# A nanobody against a Eubacteriales Hpt domain

The surface this nanobody covers belongs to an Hpt domain-containing protein from Eubacteriales. It is mostly helical, with some loop, and mixes hydrophobic side chains with charged and polar ones. All structures here are computed, and every statement about binding is inferred from them rather than measured.

Target sequence: MTAKEFYETIGQNYEEVLERLAGSEALVLKFLKKFSTDKTYAALEEAMAEGEAEMIFRQAHTLKGVAANLGLKPLFEHTQVLVEITRHGGTEGIQEAFSKIKADYEEMIRLIDQVE

Starting nanobody: EVQLVESGGGLVQAGGSLRLFCAASGFTSDGLLSAWLRQAPGKRREWVALILGPEYLSYADSVKDRFTISRDNAKNTVSLQMNSLKPEDTAIYFCARRSIDRPELWGQGTQVTVSS

Structure prediction before any mutation:
Amino acid sequence: MTAKEFYETIGQNYEEVLERLAGSEALVLKFLKKFSTDKTYAALEEAMAEGEAEMIFRQAHTLKGVAANLGLKPLFEHTQVLVEITRHGGTEGIQEAFSKIKADYEEMIRLIDQVE
Amino acid sequence: EVQLVESGGGLVQAGGSLRLFCAASGFTSDGLLSAWLRQAPGKRREWVALILGPEYLSYADSVKDRFTISRDNAKNTVSLQMNSLKPEDTAIYFCARRSIDRPELWGQGTQVTVSS
Repeated sequence: MTAKEFYETIGQNYEEVLERLAGSEALVLKFLKKFSTDKTYAALEEAMAEGEAEMIFRQAHTLKGVAANLGLKPLFEHTQVLVEITRHGGTEGIQEAFSKIKADYEEMIRLIDQVE
Repeated sequence: EVQLVESGGGLVQAGGSLRLFCAASGFTSDGLLSAWLRQAPGKRREWVALILGPEYLSYADSVKDRFTISRDNAKNTVSLQMNSLKPEDTAIYFCARRSIDRPELWGQGTQVTVSS
């Protein structure tokens, strides 16, 4: 499917993402495909396994920013919950928050793998 | 209050180099799209370079291989290294930060003048 069809499938506005990325359809496709190989999610998984709030915050904050600017709103919103839990060193509820992030991430990767 | 301040502009001979800096205060730049744009006299404002993360970089064709955008999260700054400058690079250079959840922020701009 095209990048435009991908955004229609997830109910997001392709033109808003396009404008954010300098109006370049090629750049949208490049960054969308980069998301499936980006190490940020894997780094968040490792931080979750260690349970250290500062590292979780840093990785979640990075993932939030990438997801928001690429228009991956369900993932962005769930990642924001984890960011707010860990911003000041909290760890209560991080597993529940991360399970929602993981579900969104896996669905996004599945769809992005079909984008050409 | 959140502010973006550009610095590093000036007058330089063709073939020379400048480094521009964009400092943010009042929030961290982690996970935000940061960009440099420029406006030459009588021209529309055009994007120059953008950075969303370490693997998410892009450049306008006119500056590719001459300019390098980078971000220092510890100093909360974004910089633009400009090498092999040409008279056509003469412009006011603007720093911008953007996210889906926030108003786009702009600096006041810094003048770059390249003489032959």

Residues are numbered sequentially along each chain, not by an antibody scheme. At the start, the binder's CDR1 meets target His61, CDR2 covers Leu27, Phe31, Lys34, Asp38, Val66 and Asn69, and CDR3 reaches Ala68 and Phe76. Framework Trp47 rests on target Ala22. Each variant is made from the current lead, initially this design, and compared with it. Substitutions are always in the binder.

Variant 1. Leu50 to Lys, in CDR2, would make binding much weaker on this prediction. The leucine lies against target Leu27 and Phe31, whereas the lysine only grazes Leu21, Ala22 and Leu27. A charged group probably suits this hydrophobic patch poorly. Leu50 stays.

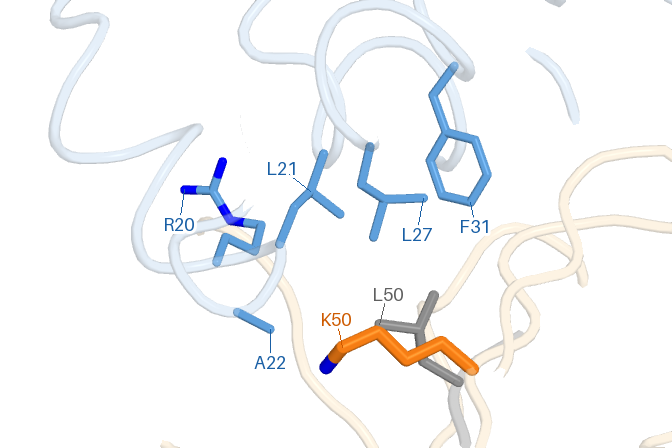
Leu50 to Lys near target Leu21, Leu27 and Phe31, with the old side chain gray, the new one orange and target residues blue. The close-ups each come from a single predicted structure, whose polar contacts are dashed; only those that persist from model to model count as bonds in the text.

Variant 2. Under Asp30 to Thr in CDR1 and Tyr56 to Pro in CDR2, the interface is predicted to become much weaker. Asp30 contacts target His61, while Tyr56 spans Phe31, Lys34, Asp38 and Val66 and hydrogen bonds to Asp38. The variant cannot be placed reliably, so its contacts are unknown. Proline lacks tyrosine's reach and hydroxyl, but either substitution could be responsible, and neither is kept.

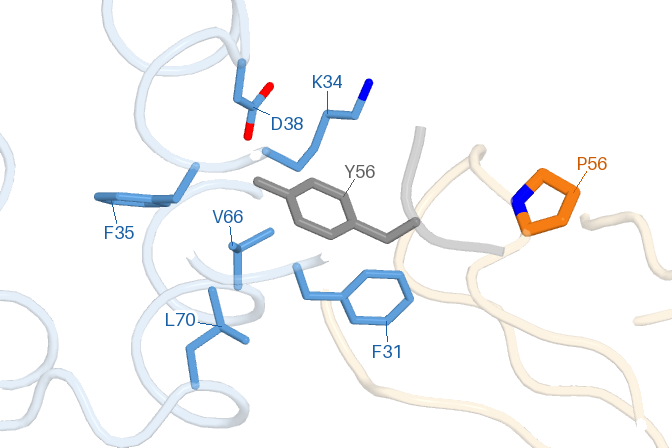
Tyr56 to Pro, laid onto the earlier design's pose, near target Phe31, Lys34 and Asp38.

Variant 3. The binder with Gly31 to Pro, in CDR1, is expected to bind about as avidly as the current lead. Glycine skims target His61, Gly65, Val66 and Asn69, and proline settles against His61 and Gly65. The loop seems to tolerate a rigid ring without profiting from it, and the lead is unchanged.

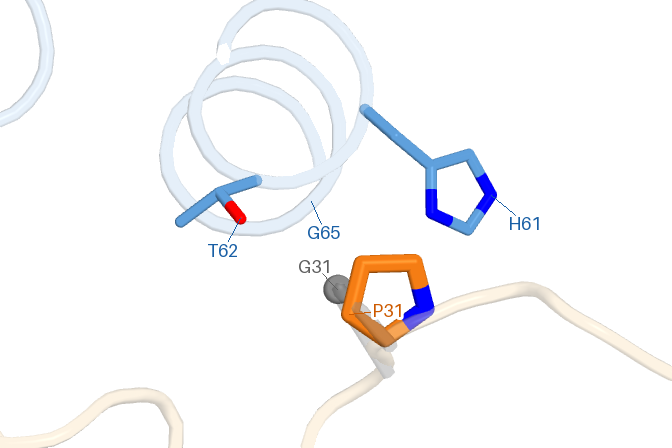
Gly31 to Pro beside target His61, Thr62 and Gly65.

Variant 4. Ile100 to Tyr, in CDR3, would leave predicted binding about the same. Both side chains contact target Ala68 and Phe76, and tyrosine also reaches Arg20. There appears to be room for a ring, but no clear reward. Ile100 stays.

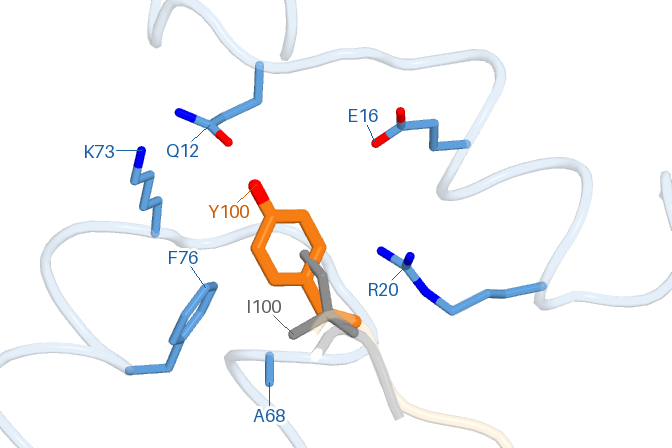
Ile100 to Tyr near target Arg20, Ala68 and Phe76.

Variant 5. Under Leu32 to Trp in CDR1 and Tyr56 to Arg, the modelled interface becomes neither clearly stronger nor weaker. Position 32 only brushes target Asn69 either way. Arg56 replaces the hydrogen bond to Asp38 with a salt bridge, bonds to the Phe31 backbone and adds Phe35 and Leu70 to its neighbors. Binder Leu33 and Leu52 also gain contacts. A richer network need not be a better one, and the pair is dropped.

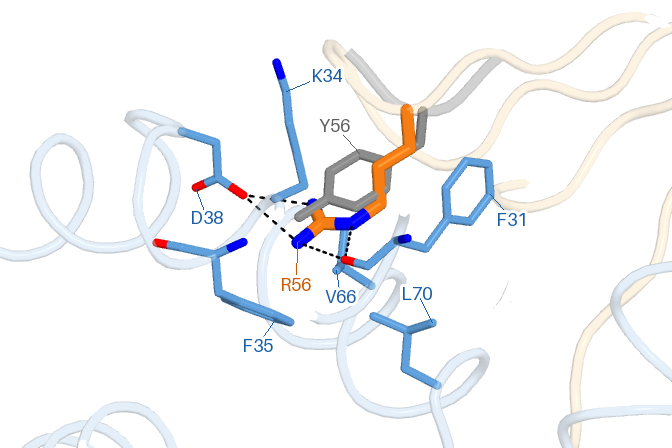
Tyr56 to Arg among target Phe31, Lys34, Phe35 and Asp38.

Variant 6. With Gly31 to Asn and Leu33 to Arg, both in CDR1, the binder is predicted to bind more avidly than the current lead. Both old residues touch the target only lightly. Asn31 hydrogen bonds to target His61, lies against Gly65 and bonds through its own backbone to Asn69. Arg33 rests along target Arg20 and bonds to its backbone, which may offset their like charges. Binder Arg98 gains a salt bridge to Glu19, and Leu52 trades Val66 for Leu21 and Phe31. The new polar anchors plausibly help, though their shares cannot be separated. This variant becomes the lead.

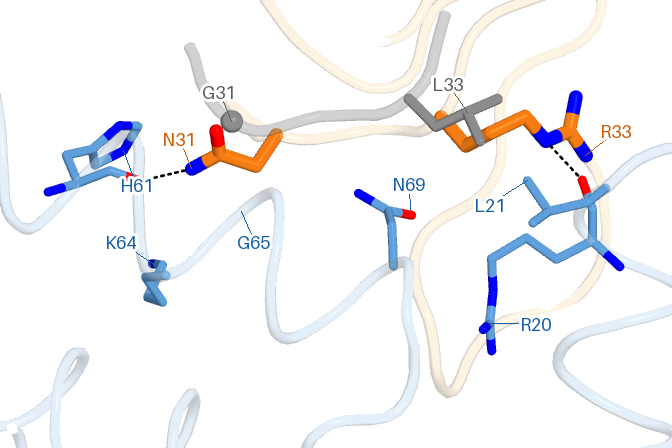
Gly31 to Asn and Leu33 to Arg near target Arg20, His61, Gly65 and Asn69.

Variant 7. Arg33 to Ser with Ser58 to Pro, in CDR2, would make predicted binding much weaker. Serine gives up target Arg20 and only grazes Asn69. Proline keeps the contact with Leu27 and adds Phe31, but binder Leu50 loses Phe31 and Asn31 loses some hydrogen bonds. Serine's short reach and proline's backbone constraint are both possible causes. Neither is kept.

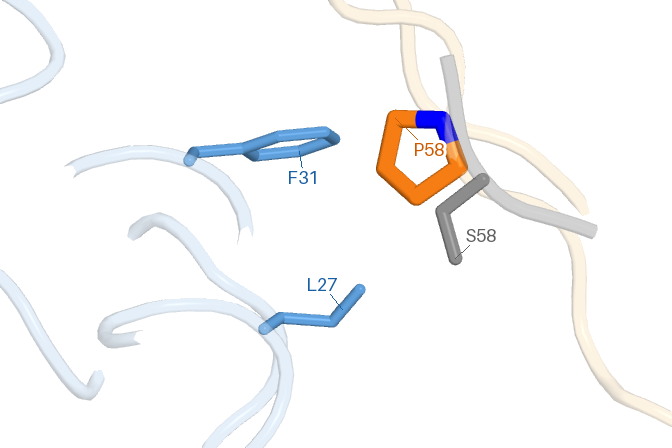
Ser58 to Pro beside target Leu27 and Phe31.

Variant 8. Under Arg33 to Tyr and Ile100 to Asn, the interface is expected to become weaker. Tyr33 reproduces arginine's contacts with target Arg20, while Asn100 keeps Phe76 but leaves Arg20. The binder also loses the bond from Asn31 to Asn69 and the salt bridge from Arg98 to Glu19. The cost cannot be assigned to one substitution, and both are dropped.

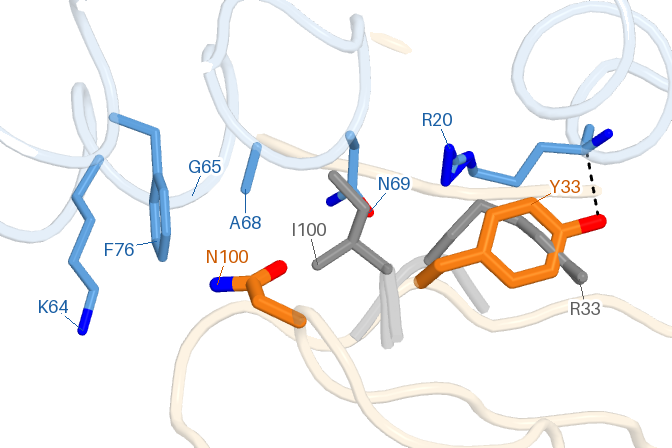
Ile100 to Asn and Arg33 to Tyr near target Arg20, Asn69 and Phe76.

Variant 9. The binder with Arg33 to Gln should, by prediction, bind far less avidly than the current lead. Glutamine still hydrogen bonds to the backbone of target Arg20 but no longer lies along that residue. Binder Arg98 picks up contacts with Glu19 and Arg20, without rescuing the variant. The backbone bond alone seems insufficient, and Arg33 stays.

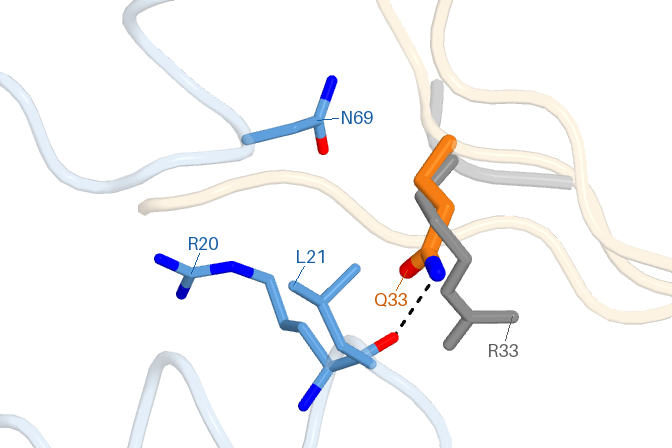
Arg33 to Gln near target Arg20, Leu21 and Asn69.

Variant 10. Leu52 to Ile, in CDR2, would make binding stronger on this prediction. Isoleucine keeps target Phe31, Asn69 and Leu70 but lets go of Leu21. Binder Leu50 gains Leu27, while Asn31 loses its hydrogen bonds to His61. Branching nearer the backbone may help positions 50 and 52 fit the hydrophobic patch together, though the contacts do not establish this. This variant becomes the lead.

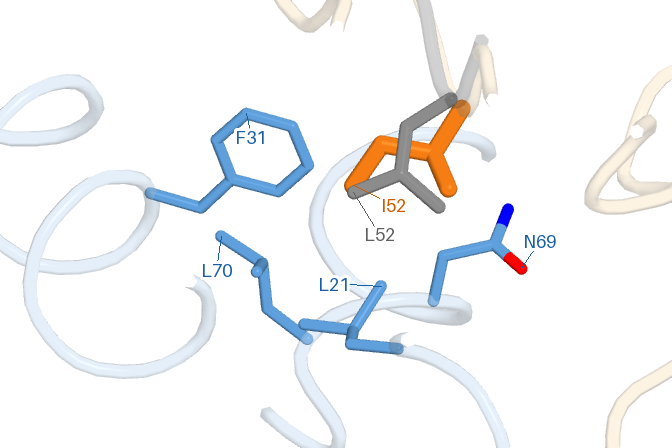
Leu52 to Ile among target Leu21, Phe31, Asn69 and Leu70.

Variant 11. Under Leu50 to Phe, the computed interface becomes much weaker. Both side chains touch target Leu21, Leu27 and Phe31, so the contacts offer no explanation. A broad, flat ring may fit badly where leucine fits well. Leu50 stays.

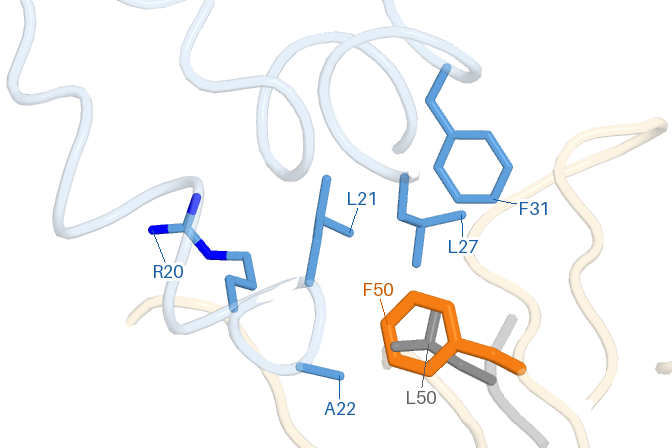
Leu50 to Phe beside target Leu21, Leu27 and Phe31.

Variant 12. The binder with Leu50 to Ala is expected to bind far less avidly than the current lead. Alanine keeps no lasting contact with target Leu21, Leu27 or Phe31, and binder Arg33 and Ile100 no longer rest against Arg20. Together with lysine and phenylalanine, this suggests that the site needs both hydrophobicity and the right size. The lead is unchanged.

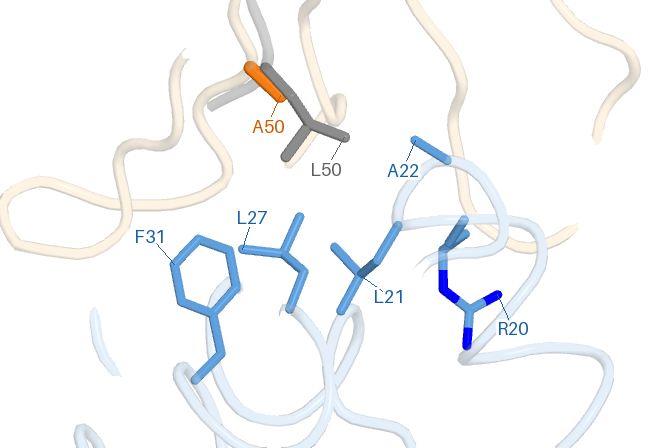
Leu50 to Ala near target Leu21, Leu27 and Phe31.

Variant 13. Tyr56 to Arg, now alone, would make predicted binding weaker. Arginine again forms a salt bridge with target Asp38, bonds to the Phe31 backbone and adds Phe35. Binder Asn31 regains His61, but Asp30 loses it, and Arg98 comes near the like-charged Arg20. The contrast with variant 5 may reflect the different lead or the absence of Trp32. Arginine offers no advantage in either setting, so Tyr56 stays.

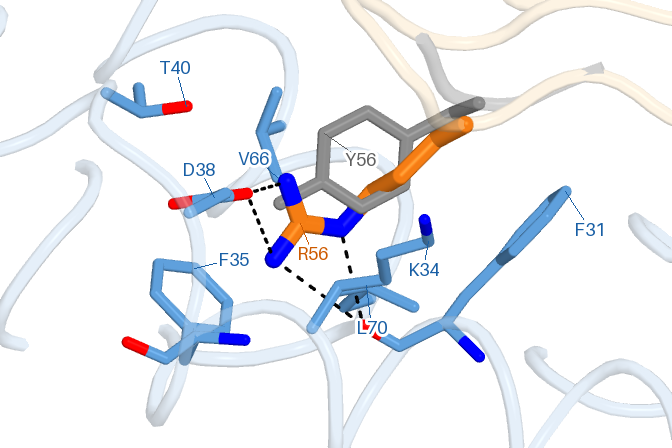
Tyr56 to Arg among target Phe31, Lys34, Phe35, Asp38 and Val66.

Variant 14. Under Arg98 to Ser, in CDR3, the interface is predicted to become weaker. The salt bridge with target Glu19 disappears, serine only skims Arg20, and binder Ile100 loses Arg20. A long, positive side chain appears useful for reaching Glu19. Arg98 stays.

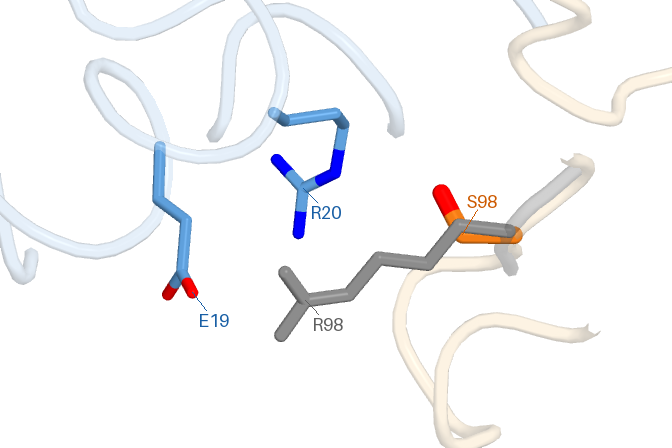
Arg98 to Ser near target Glu19 and Arg20.

Variant 15. With Arg33 to Glu, the modelled binder binds far less avidly than the current lead. Glutamate might seem a natural partner for target Arg20, yet it leaves that residue and bonds through its own backbone to Asn69. Binder Asp30, Ile52 and Pro54 also lose close contacts. An acid probably cannot replace arginine as a donor to the Arg20 backbone carbonyl. It is not kept.

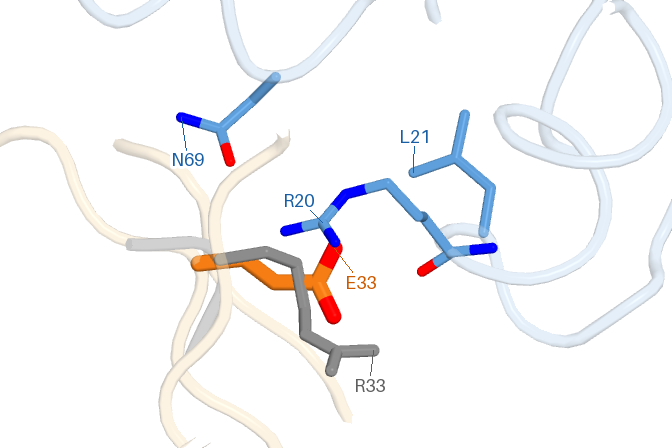
Arg33 to Glu near target Arg20, Leu21 and Asn69.

Variant 16. Arg33 to Tyr, now alone, would make binding much weaker on this prediction. Tyrosine preserves both the hydrogen bond and the close contact with target Arg20, so those do not explain the result. Elsewhere, binder Asn31 loses its bond to Asn69, Ile52 leaves Leu70, Pro54 leaves Thr62, and Arg98 approaches the like-charged Arg20. The ring may disturb how the surrounding loops sit. Arg33 stays.

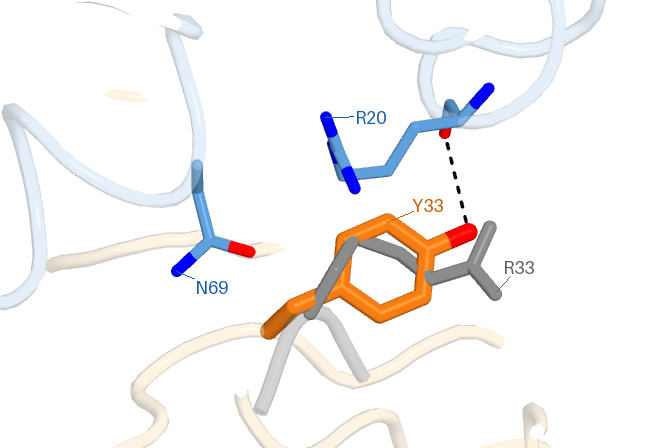
Arg33 to Tyr beside target Arg20 and Asn69.

Variant 17. Under Glu55 to Gln, in CDR2, the interface is expected to become neither stronger nor weaker. Glutamine still lies against target Lys34 but cannot form glutamate's salt bridge. That charge pair seems to contribute little, as is common where water competes. The lead keeps Glu55.

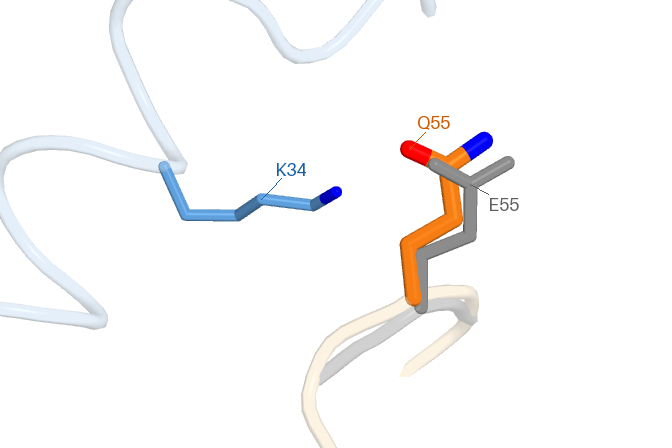
Glu55 to Gln beside target Lys34.

Variant 18. The binder with Ser58 to Leu is predicted to bind less avidly than the current lead. Either residue touches target Leu27, and binder Ile100 loses Arg20 in the variant. The extra bulk finds no new partner and may shift the binder, although the cause is unclear. Ser58 stays.

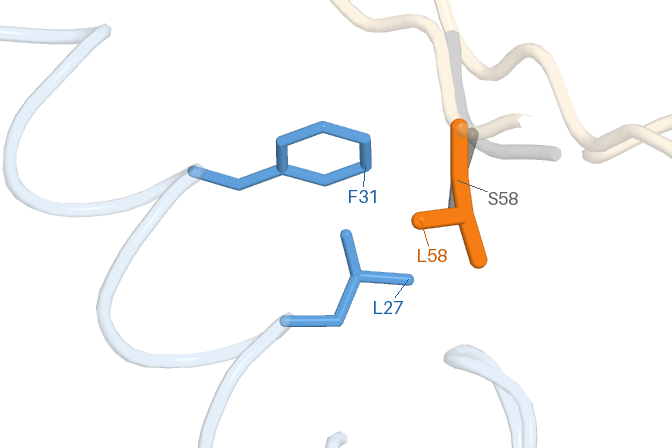
Ser58 to Leu beside target Leu27 and Phe31.

Variant 19. Tyr56 to Ile with Leu57 to Ile, both in CDR2, would make predicted binding weaker. Ile56 keeps tyrosine's neighbors but cannot hydrogen bond to target Asp38. Position 57 remains marginal, brushing Lys30, Phe31 and now Lys34. Binder Ser58 gains Phe31, while Leu50 loses Leu27. The missing hydroxyl is a plausible cause, but it is not isolated here. Neither substitution is kept.

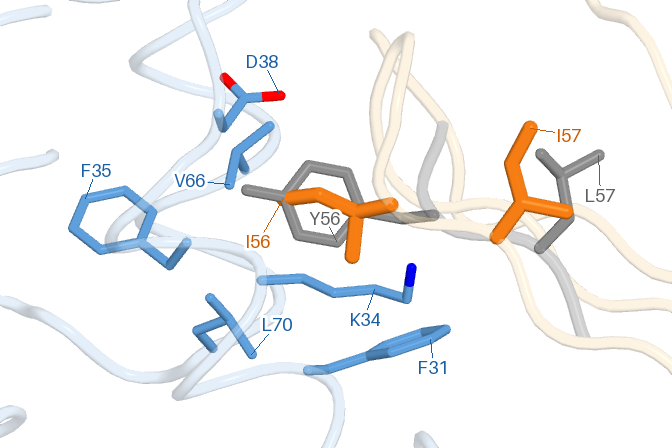
Tyr56 to Ile and Leu57 to Ile near target Phe31, Lys34, Asp38 and Val66.

The best design overall is variant 10, carrying Gly31 to Asn, Leu33 to Arg and Leu52 to Ile. It is predicted to bind much more strongly than the starting nanobody, and its interface is modelled with confidence.

Final nanobody: EVQLVESGGGLVQAGGSLRLFCAASGFTSDNLRSAWLRQAPGKRREWVALIIGPEYLSYADSVKDRFTISRDNAKNTVSLQMNSLKPEDTAIYFCARRSIDRPELWGQGTQVTVSS

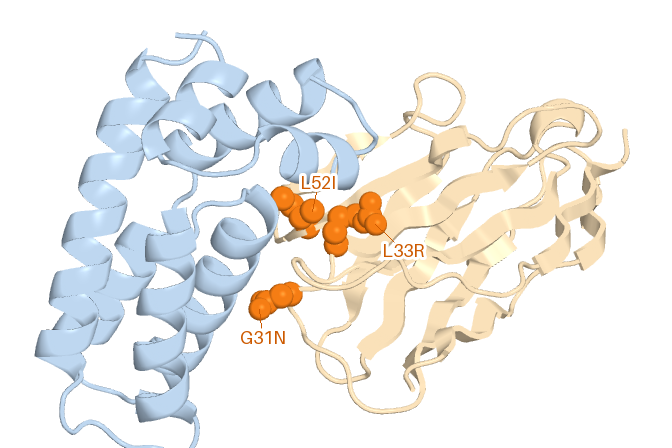
The whole final complex, with the target pale blue, the binder pale orange and the side chains that differ from the start as orange spheres.

The predictions favor closely fitted aliphatic side chains over the target's hydrophobic patch of Leu21, Leu27, Phe31 and Leu70. That means leucine at binder position 50, avoiding lysine, alanine and phenylalanine, and isoleucine rather than leucine at 52. Beside them, tyrosine at 56 spans the surface from Phe31 to Asp38, and serine at 58 is preferred to bulkier leucine.

Around this patch, they favor arginine at binder position 33, against target Arg20 and its backbone, and arginine at 98, paired with Glu19. Glutamine, glutamate and tyrosine are to be avoided at 33, even where they keep the hydrogen bond. Binder Asp30 and Asn31 cover target His61, Gly65 and Asn69, though their individual worth is unresolved. Position 100 accepts isoleucine or tyrosine against Ala68 and Phe76, and the charge at 55 appears optional. Throughout, the predictions favor side chains that fit without unsettling their neighbors over those that merely add contacts.